# A nanobody against a bacterial DM2 domain

The starting nanobody sat against a largely helical face of a DM2 domain-containing protein from a candidate division WOR-3 bacterium. All structures and binding outcomes here were predicted by computer, and none was measured.

Target sequence: MPRGQALMNRTVKLTEAMQPVFGPGKTIKVRDINKKLWAYIKKHKLMSGEGPLMKRTIKLTPELQALMGKKVSVKVGEMMKLLWKYINANKLF

Starting nanobody: DVQLVESGGGLVQPGGSLRLSCAASESISIYFFMAWYRQGPGEQRELVAVILFDGNTDYADSVKGRFTISRDNAKNMVYLLMSNLRPEDTAVYYCNRDISSPWGQGTQVTVSS

Modelled complex:
Amino acid sequence: MPRGQALMNRTVKLTEAMQPVFGPGKTIKVRDINKKLWAYIKKHKLMSGEGPLMKRTIKLTPELQALMGKKVSVKVGEMMKLLWKYINANKLF
Amino acid sequence: DVQLVESGGGLVQPGGSLRLSCAASESISIYFFMAWYRQGPGEQRELVAVILFDGNTDYADSVKGRFTISRDNAKNMVYLLMSNLRPEDTAVYYCNRDISSPWGQGTQVTVSS
């Protein structure tokens, strides 16, 4: 393994439901997850609200609902917790 | 965009300790991981330590056992506790959440007898 990069090069398995957000293929590296998730949010203009980031919301597309639950939106601070819950429930990491 | 400000660097003798701080202008709980990097004179920037959302950590072989990454979500802080410092640890240290994101100014650590 490359020095100091083992965890960053470790992969998360991608379900088909994750591919619209995280890209085609069966896996994604840890190092790429922040960029892909936030690029998707920015591309689709999903964040709304004013002031501190934790007071803002993310509108859930059907693709994000598959990962985070059937809700119209979630608080920005809940989003990563829901993603981790999905990953753990499906034993993807 | 996320602002990250590094601090806590300084001049120390070999064997000394420092705690670096990374103050984030927004919640770090929005990221799958946070990481520390460093760049020595004439060198490429290298990964030093990483901490995942679930608390898992990993380190470069050159610092394993001497450095500890940690975070405080309530304060939007990431830390790097450095122990048993060596001259080869001399570098500018940076925190980031993705290598393609803008880098801060960093904080200089100089280990010299």

Numbering runs sequentially along each chain and follows no antibody scheme. In CDR1, F32 lay among the target's V30, I33, M80, W84 and I87, while F33 touched its M8, V30, R31 and N34. CDR2 stretched from the target's L7 to its W84, and CDR3 supplied a backbone hydrogen bond to its N34. Each mutant was compared with the parent sequence, meaning the best design up to that point.

## The rim and the helical face

The first mutant, S27G, Y59R and D98E, scored far below the parent sequence. In CDR1, S27 had rested on the target's M54, whereas Y59 (CDR2) only grazed its G4 and D98 (CDR3) its R31 and K35. No reliable pose emerged, and such light contacts hardly explained why.

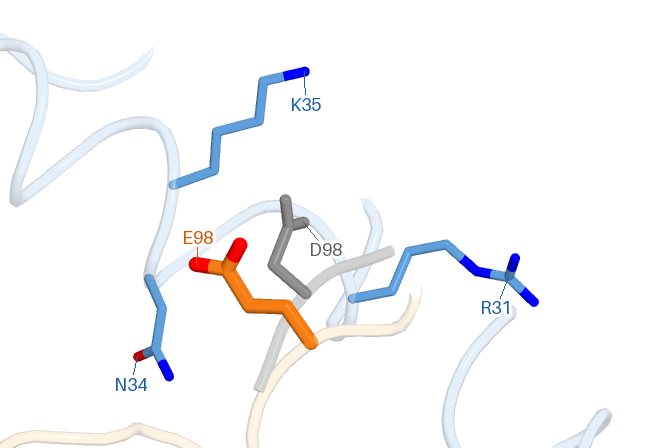
D98E beside the target's R31, N34 and K35, with the old side chain gray, the new one orange and target residues blue. Dashes in these pictures mark polar contacts in a single prediction; the text goes by what most predictions agree on, which may be fewer bonds.

With I30S, Y31L and D54P, predicted binding was weaker. The serine kept a backbone hydrogen bond to the target's W38 but lost isoleucine's packing against W38 and L53. The leucine still touched the target's N34 but no longer W38, while the proline stayed on W84. Uncovering the tryptophan at 38 was a likely cost.

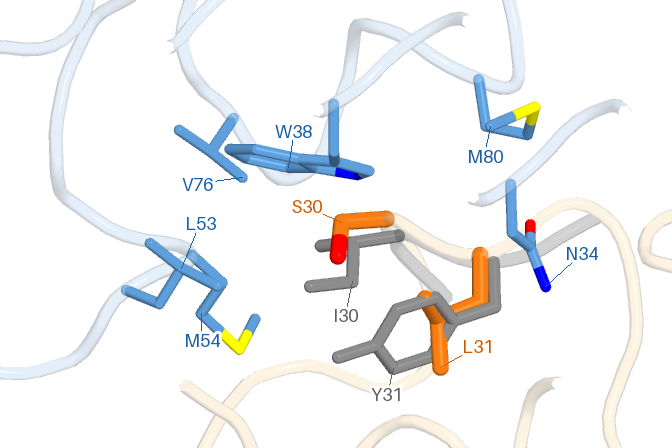
I30S and Y31L near the target's N34, W38 and L53.

L52M with N56S was far inferior by the score and gave no dependable pose. In CDR2, L52 had fitted among the target's L7, W84 and F93, and N56 had brushed L7. A flexible methionine may have filled that hydrophobic niche less well than branched leucine.

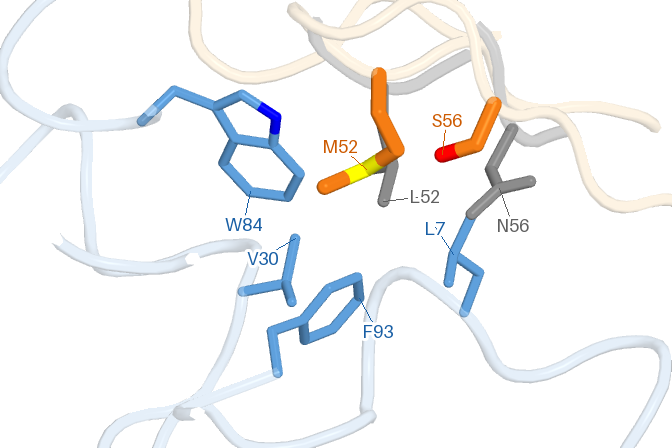
L52M and N56S with the target's L7, W84 and F93.

F33K, V50F and D58Y were together predicted to impair binding severely, leaving the pose uncertain. Lysine put a charge where phenylalanine had met the target's M8 and V30, close to positive R31. The other edits added bulk against the target's L7 and replaced an aspartate that had hydrogen-bonded to its backbone. Any of these could have hurt.

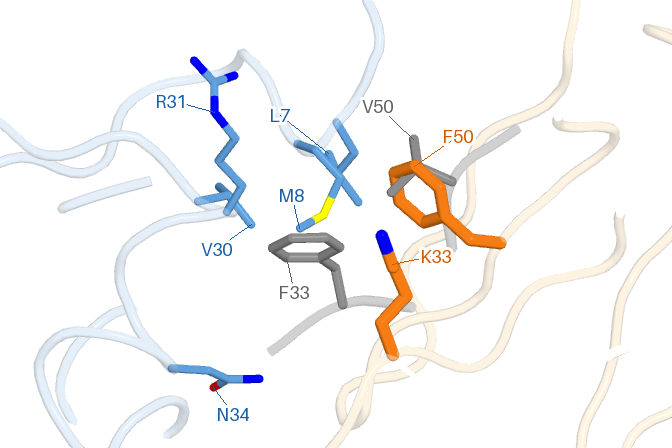
F33K and V50F by the target's L7, M8, V30 and R31.

The mutant carrying Y31H and S101T scored far below the parent sequence and could not be placed with confidence. S101 in CDR3 had made no consistent contact, so suspicion fell on the smaller, more polar histidine, which replaced a ring lying against the target's N34 and W38.

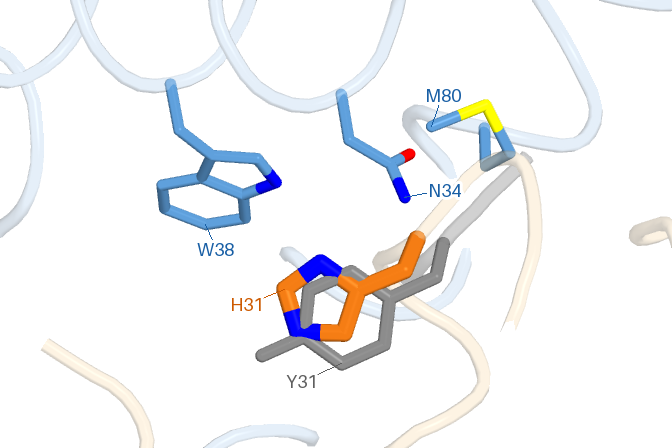
Y31H next to the target's N34 and W38.

## Around the target's N34 and W84

F33Y with D54V scored far above the parent sequence. Tyrosine kept all of phenylalanine's contacts and added a hydrogen bond to the backbone of the target's R31, presumably through its hydroxyl. Valine lay on the target's W84 as aspartate had, but offered the indole a nonpolar surface. The binder's F32 also reached the target's L83. Either edit could have driven the gain, and both were carried forward.

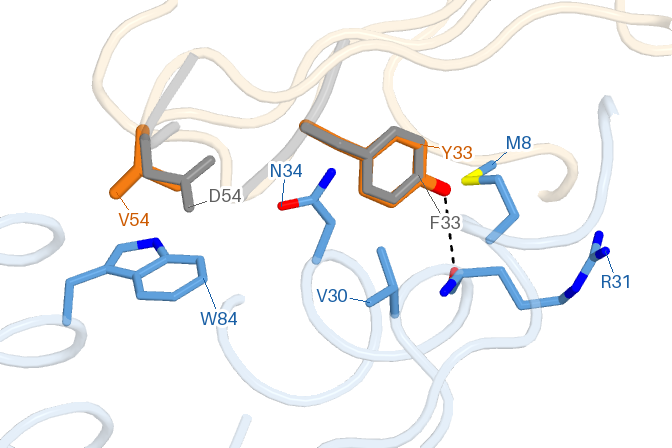
F33Y and D54V with the target's M8, R31, N34 and W84.

For Y31I, F32V and L52I, predicted binding was far weaker, with no settled pose. Two CDR1 rings disappeared, one from the target's W38 and one from the hydrophobic pocket between its V30 and W84. Valine was probably too short for that pocket, and isoleucine also altered the shape presented to the target's F93.

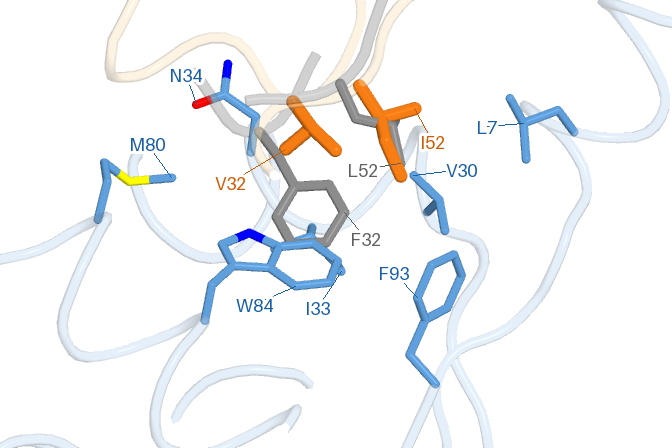
F32V and L52I among the target's V30, M80, W84 and F93.

Y31H, Y33F and V54P made a far inferior mutant by the score. They removed the tyrosine on the target's W38, the hydroxyl near its R31 and the valine on its W84. As in the earlier mutant with this histidine, no credible pose was found.

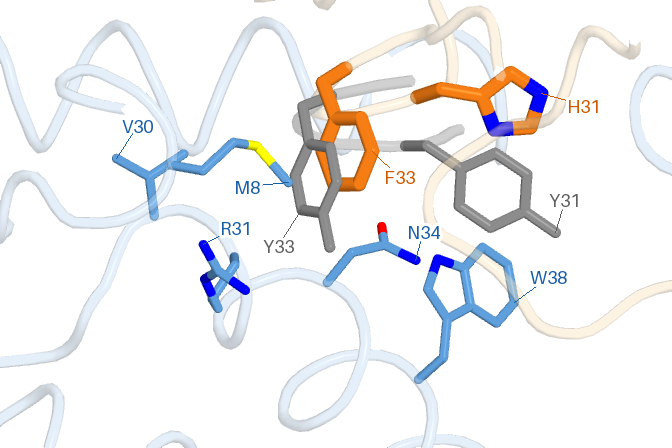
Y33F and Y31H near the target's R31, N34 and W38.

Y33F paired with V54N was predicted to impair binding. Phenylalanine packed as before but lost the hydrogen bond to the target's R31, and polar asparagine took over the contact with W84. The binder's F32 also slipped off the target's L83. This supported the tyrosine and valine as a pair without separating their contributions.

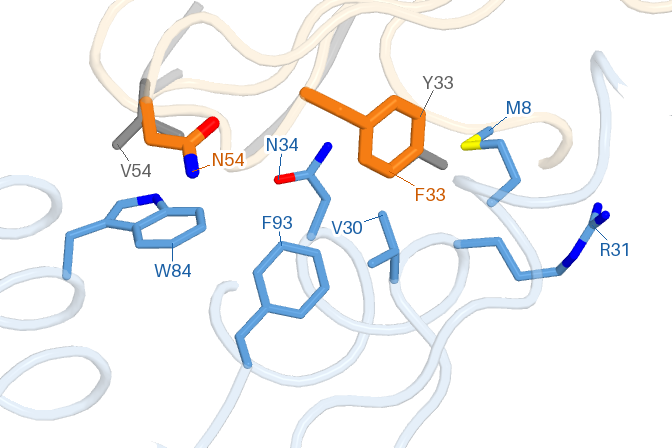
Y33F and V54N with the target's R31, N34 and W84.

## CDR2 and the CDR1 rings

The combination V50P, F53M and D98E was superior by the score. Proline kept valine's contacts with the target's L7 and M8, perhaps while stiffening CDR2. Methionine held on to the target's M80 and K81 but gave up W84, and glutamate only skimmed M8, N34 and K35. Elsewhere, the binder's N56 settled on the target's L7 and its I99 on N34, while F32 left L83. No one edit could be credited, and all three entered the parent sequence.

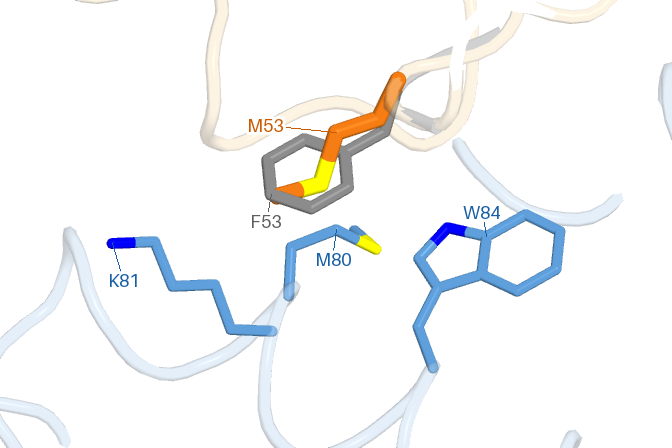
F53M beside the target's M80, K81 and W84.

F32L, Y33E and I99L scored far below this new parent sequence, and the pose became unreliable. Both central rings were gone, along with the CDR3 isoleucine on the target's N34. Glutamate might have seemed a partner for the target's R31, but it probably could not replace a ring against M8 and V30.

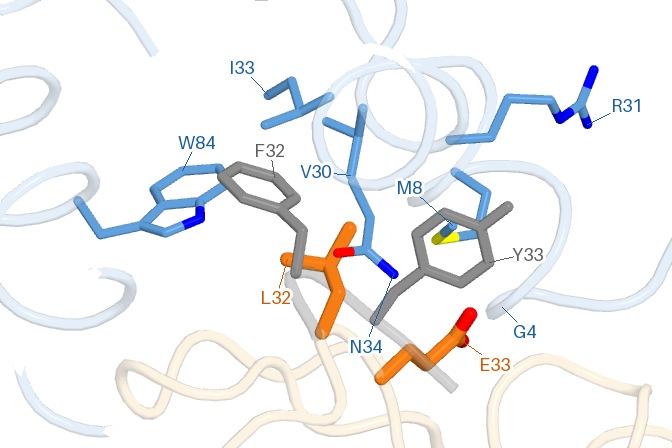
F32L and Y33E with the target's M8, V30, R31 and W84.

Predicted binding was much weaker with Y33Q and Y59L, again without a clear pose. Y59 had scarcely reached the target's G4, making the glutamine the likelier cause. It could form hydrogen bonds but lacked tyrosine's broad face for the target's M8 and V30.

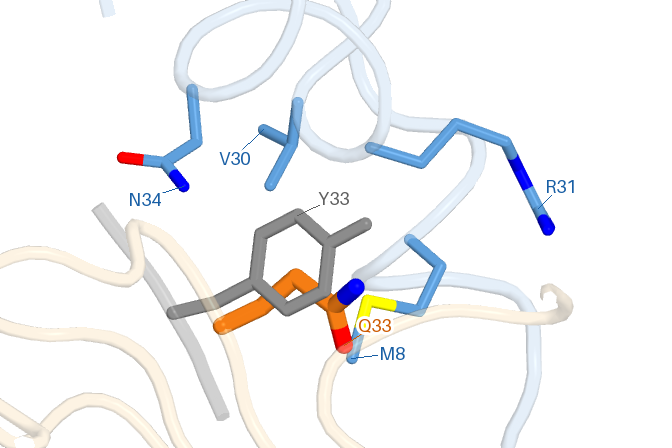
Y33Q among the target's M8, V30, R31 and N34.

F32W with M53D was predicted to impair binding greatly, and no convincing complex resulted. Tryptophan may have overfilled phenylalanine's pocket. Aspartate, although near the target's positive K81, took away a nonpolar side chain that had rested on K81 and M80.

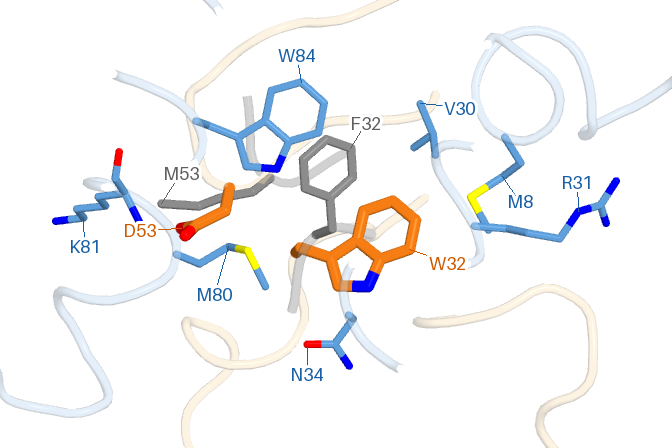
F32W and M53D near the target's V30, M80, K81 and W84.

## The W38 edge and the neighbouring pocket

I30K and N56I together scored far below the parent sequence, with the binding position unresolved. I30 had by now been packing on the target's W38 and V76, where a charge was probably unwelcome. Isoleucine at 56 looked compatible with the target's L7, but its own effect could not be separated.

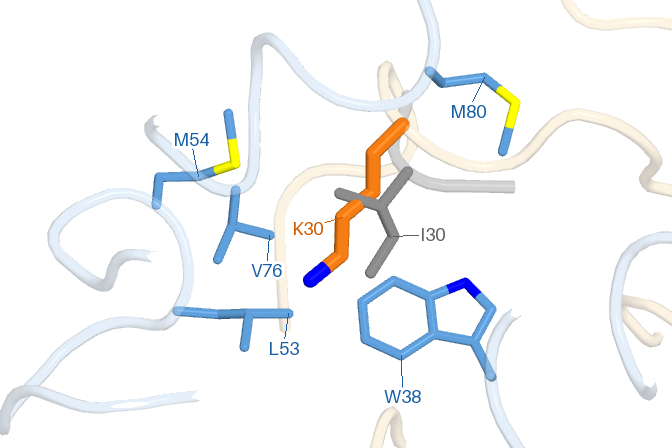
I30K, laid onto the earlier design's pose, by the target's W38, L53 and V76.

The mutant with I30V, M53F and R97E was far inferior by the score. The new valine kept the target's W38 and V76 and added L53, phenylalanine regained W84, and glutamate preserved CDR3's backbone hydrogen bond to N34. The binder's F32 recovered the target's L83, while framework D61 lost a hydrogen bond to the backbone of G4. These contacts did not explain so large a drop, though the charge reversal at 97 may have mattered.

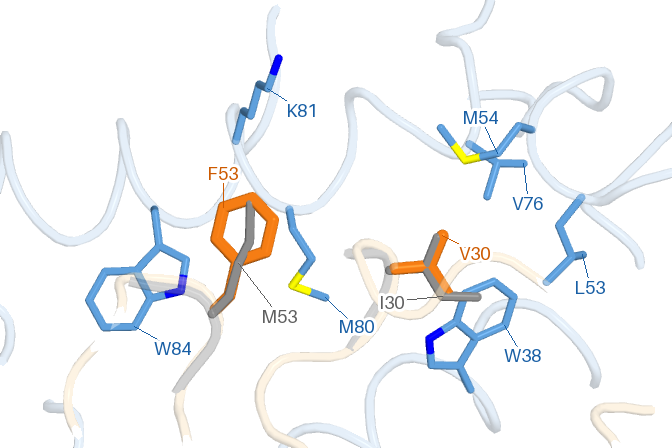
I30V and M53F with the target's W38, V76, M80 and W84.

Y31W, F32D and M53I gave far weaker predicted binding and no trustworthy pose. Burying aspartate in the hydrophobic pocket was the most obvious liability. It obscured any effect of the larger ring on the target's W38 or the branched side chain on its M80 and K81.

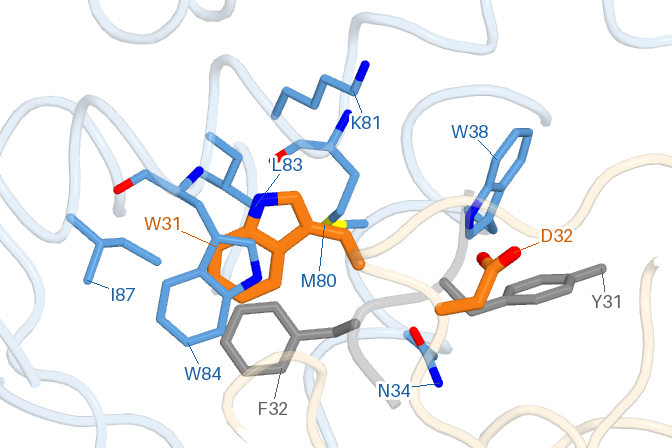
F32D and Y31W, laid onto the earlier design's pose, near the target's W38, M80, W84 and I87.

I30F with F32L scored far below the parent sequence and lacked a well-defined pose. Both side chains stayed hydrophobic, so shape was the likelier problem: a ring may have crowded the target's W38 and V76, while leucine may have underfilled the pocket.

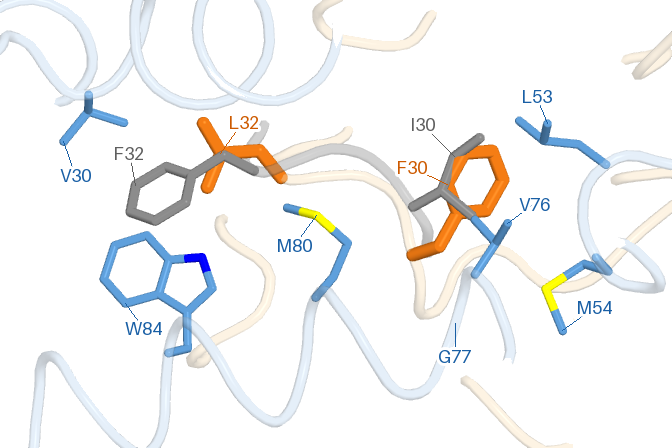
I30F and F32L among the target's V30, L53, V76, M80 and W84.

## What this target wants

The best design carried F33Y, V50P, F53M, D54V and D98E. It scored far above the starting nanobody, and its interface was predicted with confidence.

Final nanobody: DVQLVESGGGLVQPGGSLRLSCAASESISIYFYMAWYRQGPGEQRELVAPILMVGNTDYADSVKGRFTISRDNAKNMVYLLMSNLRPEDTAVYYCNREISSPWGQGTQVTVSS

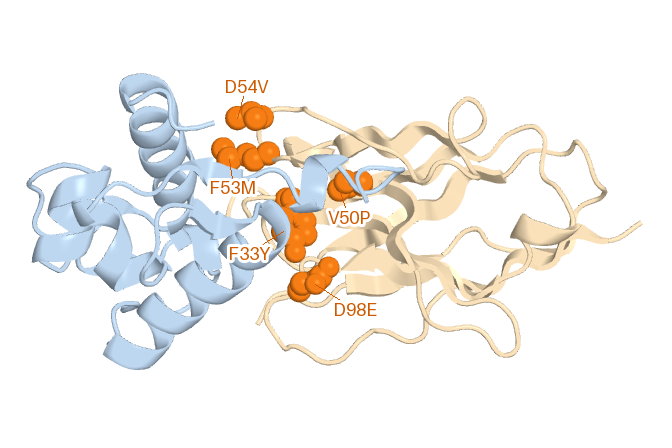
The final complex, with the target pale blue, the binder pale orange and side chains that differ from the start as orange spheres.

The predictions favored an interface centred on CDR1. That meant phenylalanine at 32 for the target's hydrophobic pocket, tyrosine at 33 to pack on its M8 and V30 and hydrogen-bond to the backbone of R31, and I30 and Y31 to cover its W38. In CDR2, they favored nonpolar side chains, with P50, L52, M53 and V54 spanning the target's L7, F93, M80 and W84. The binder's D58 and R97 supplied hydrogen bonds to the target's L7 and N34, respectively.

The predictions argued against replacing F32, removing the ring at 33, altering I30, Y31 or L52, and putting charges on the hydrophobic patches. Because every mutant combined edits, these preferences remained inferences about individual positions.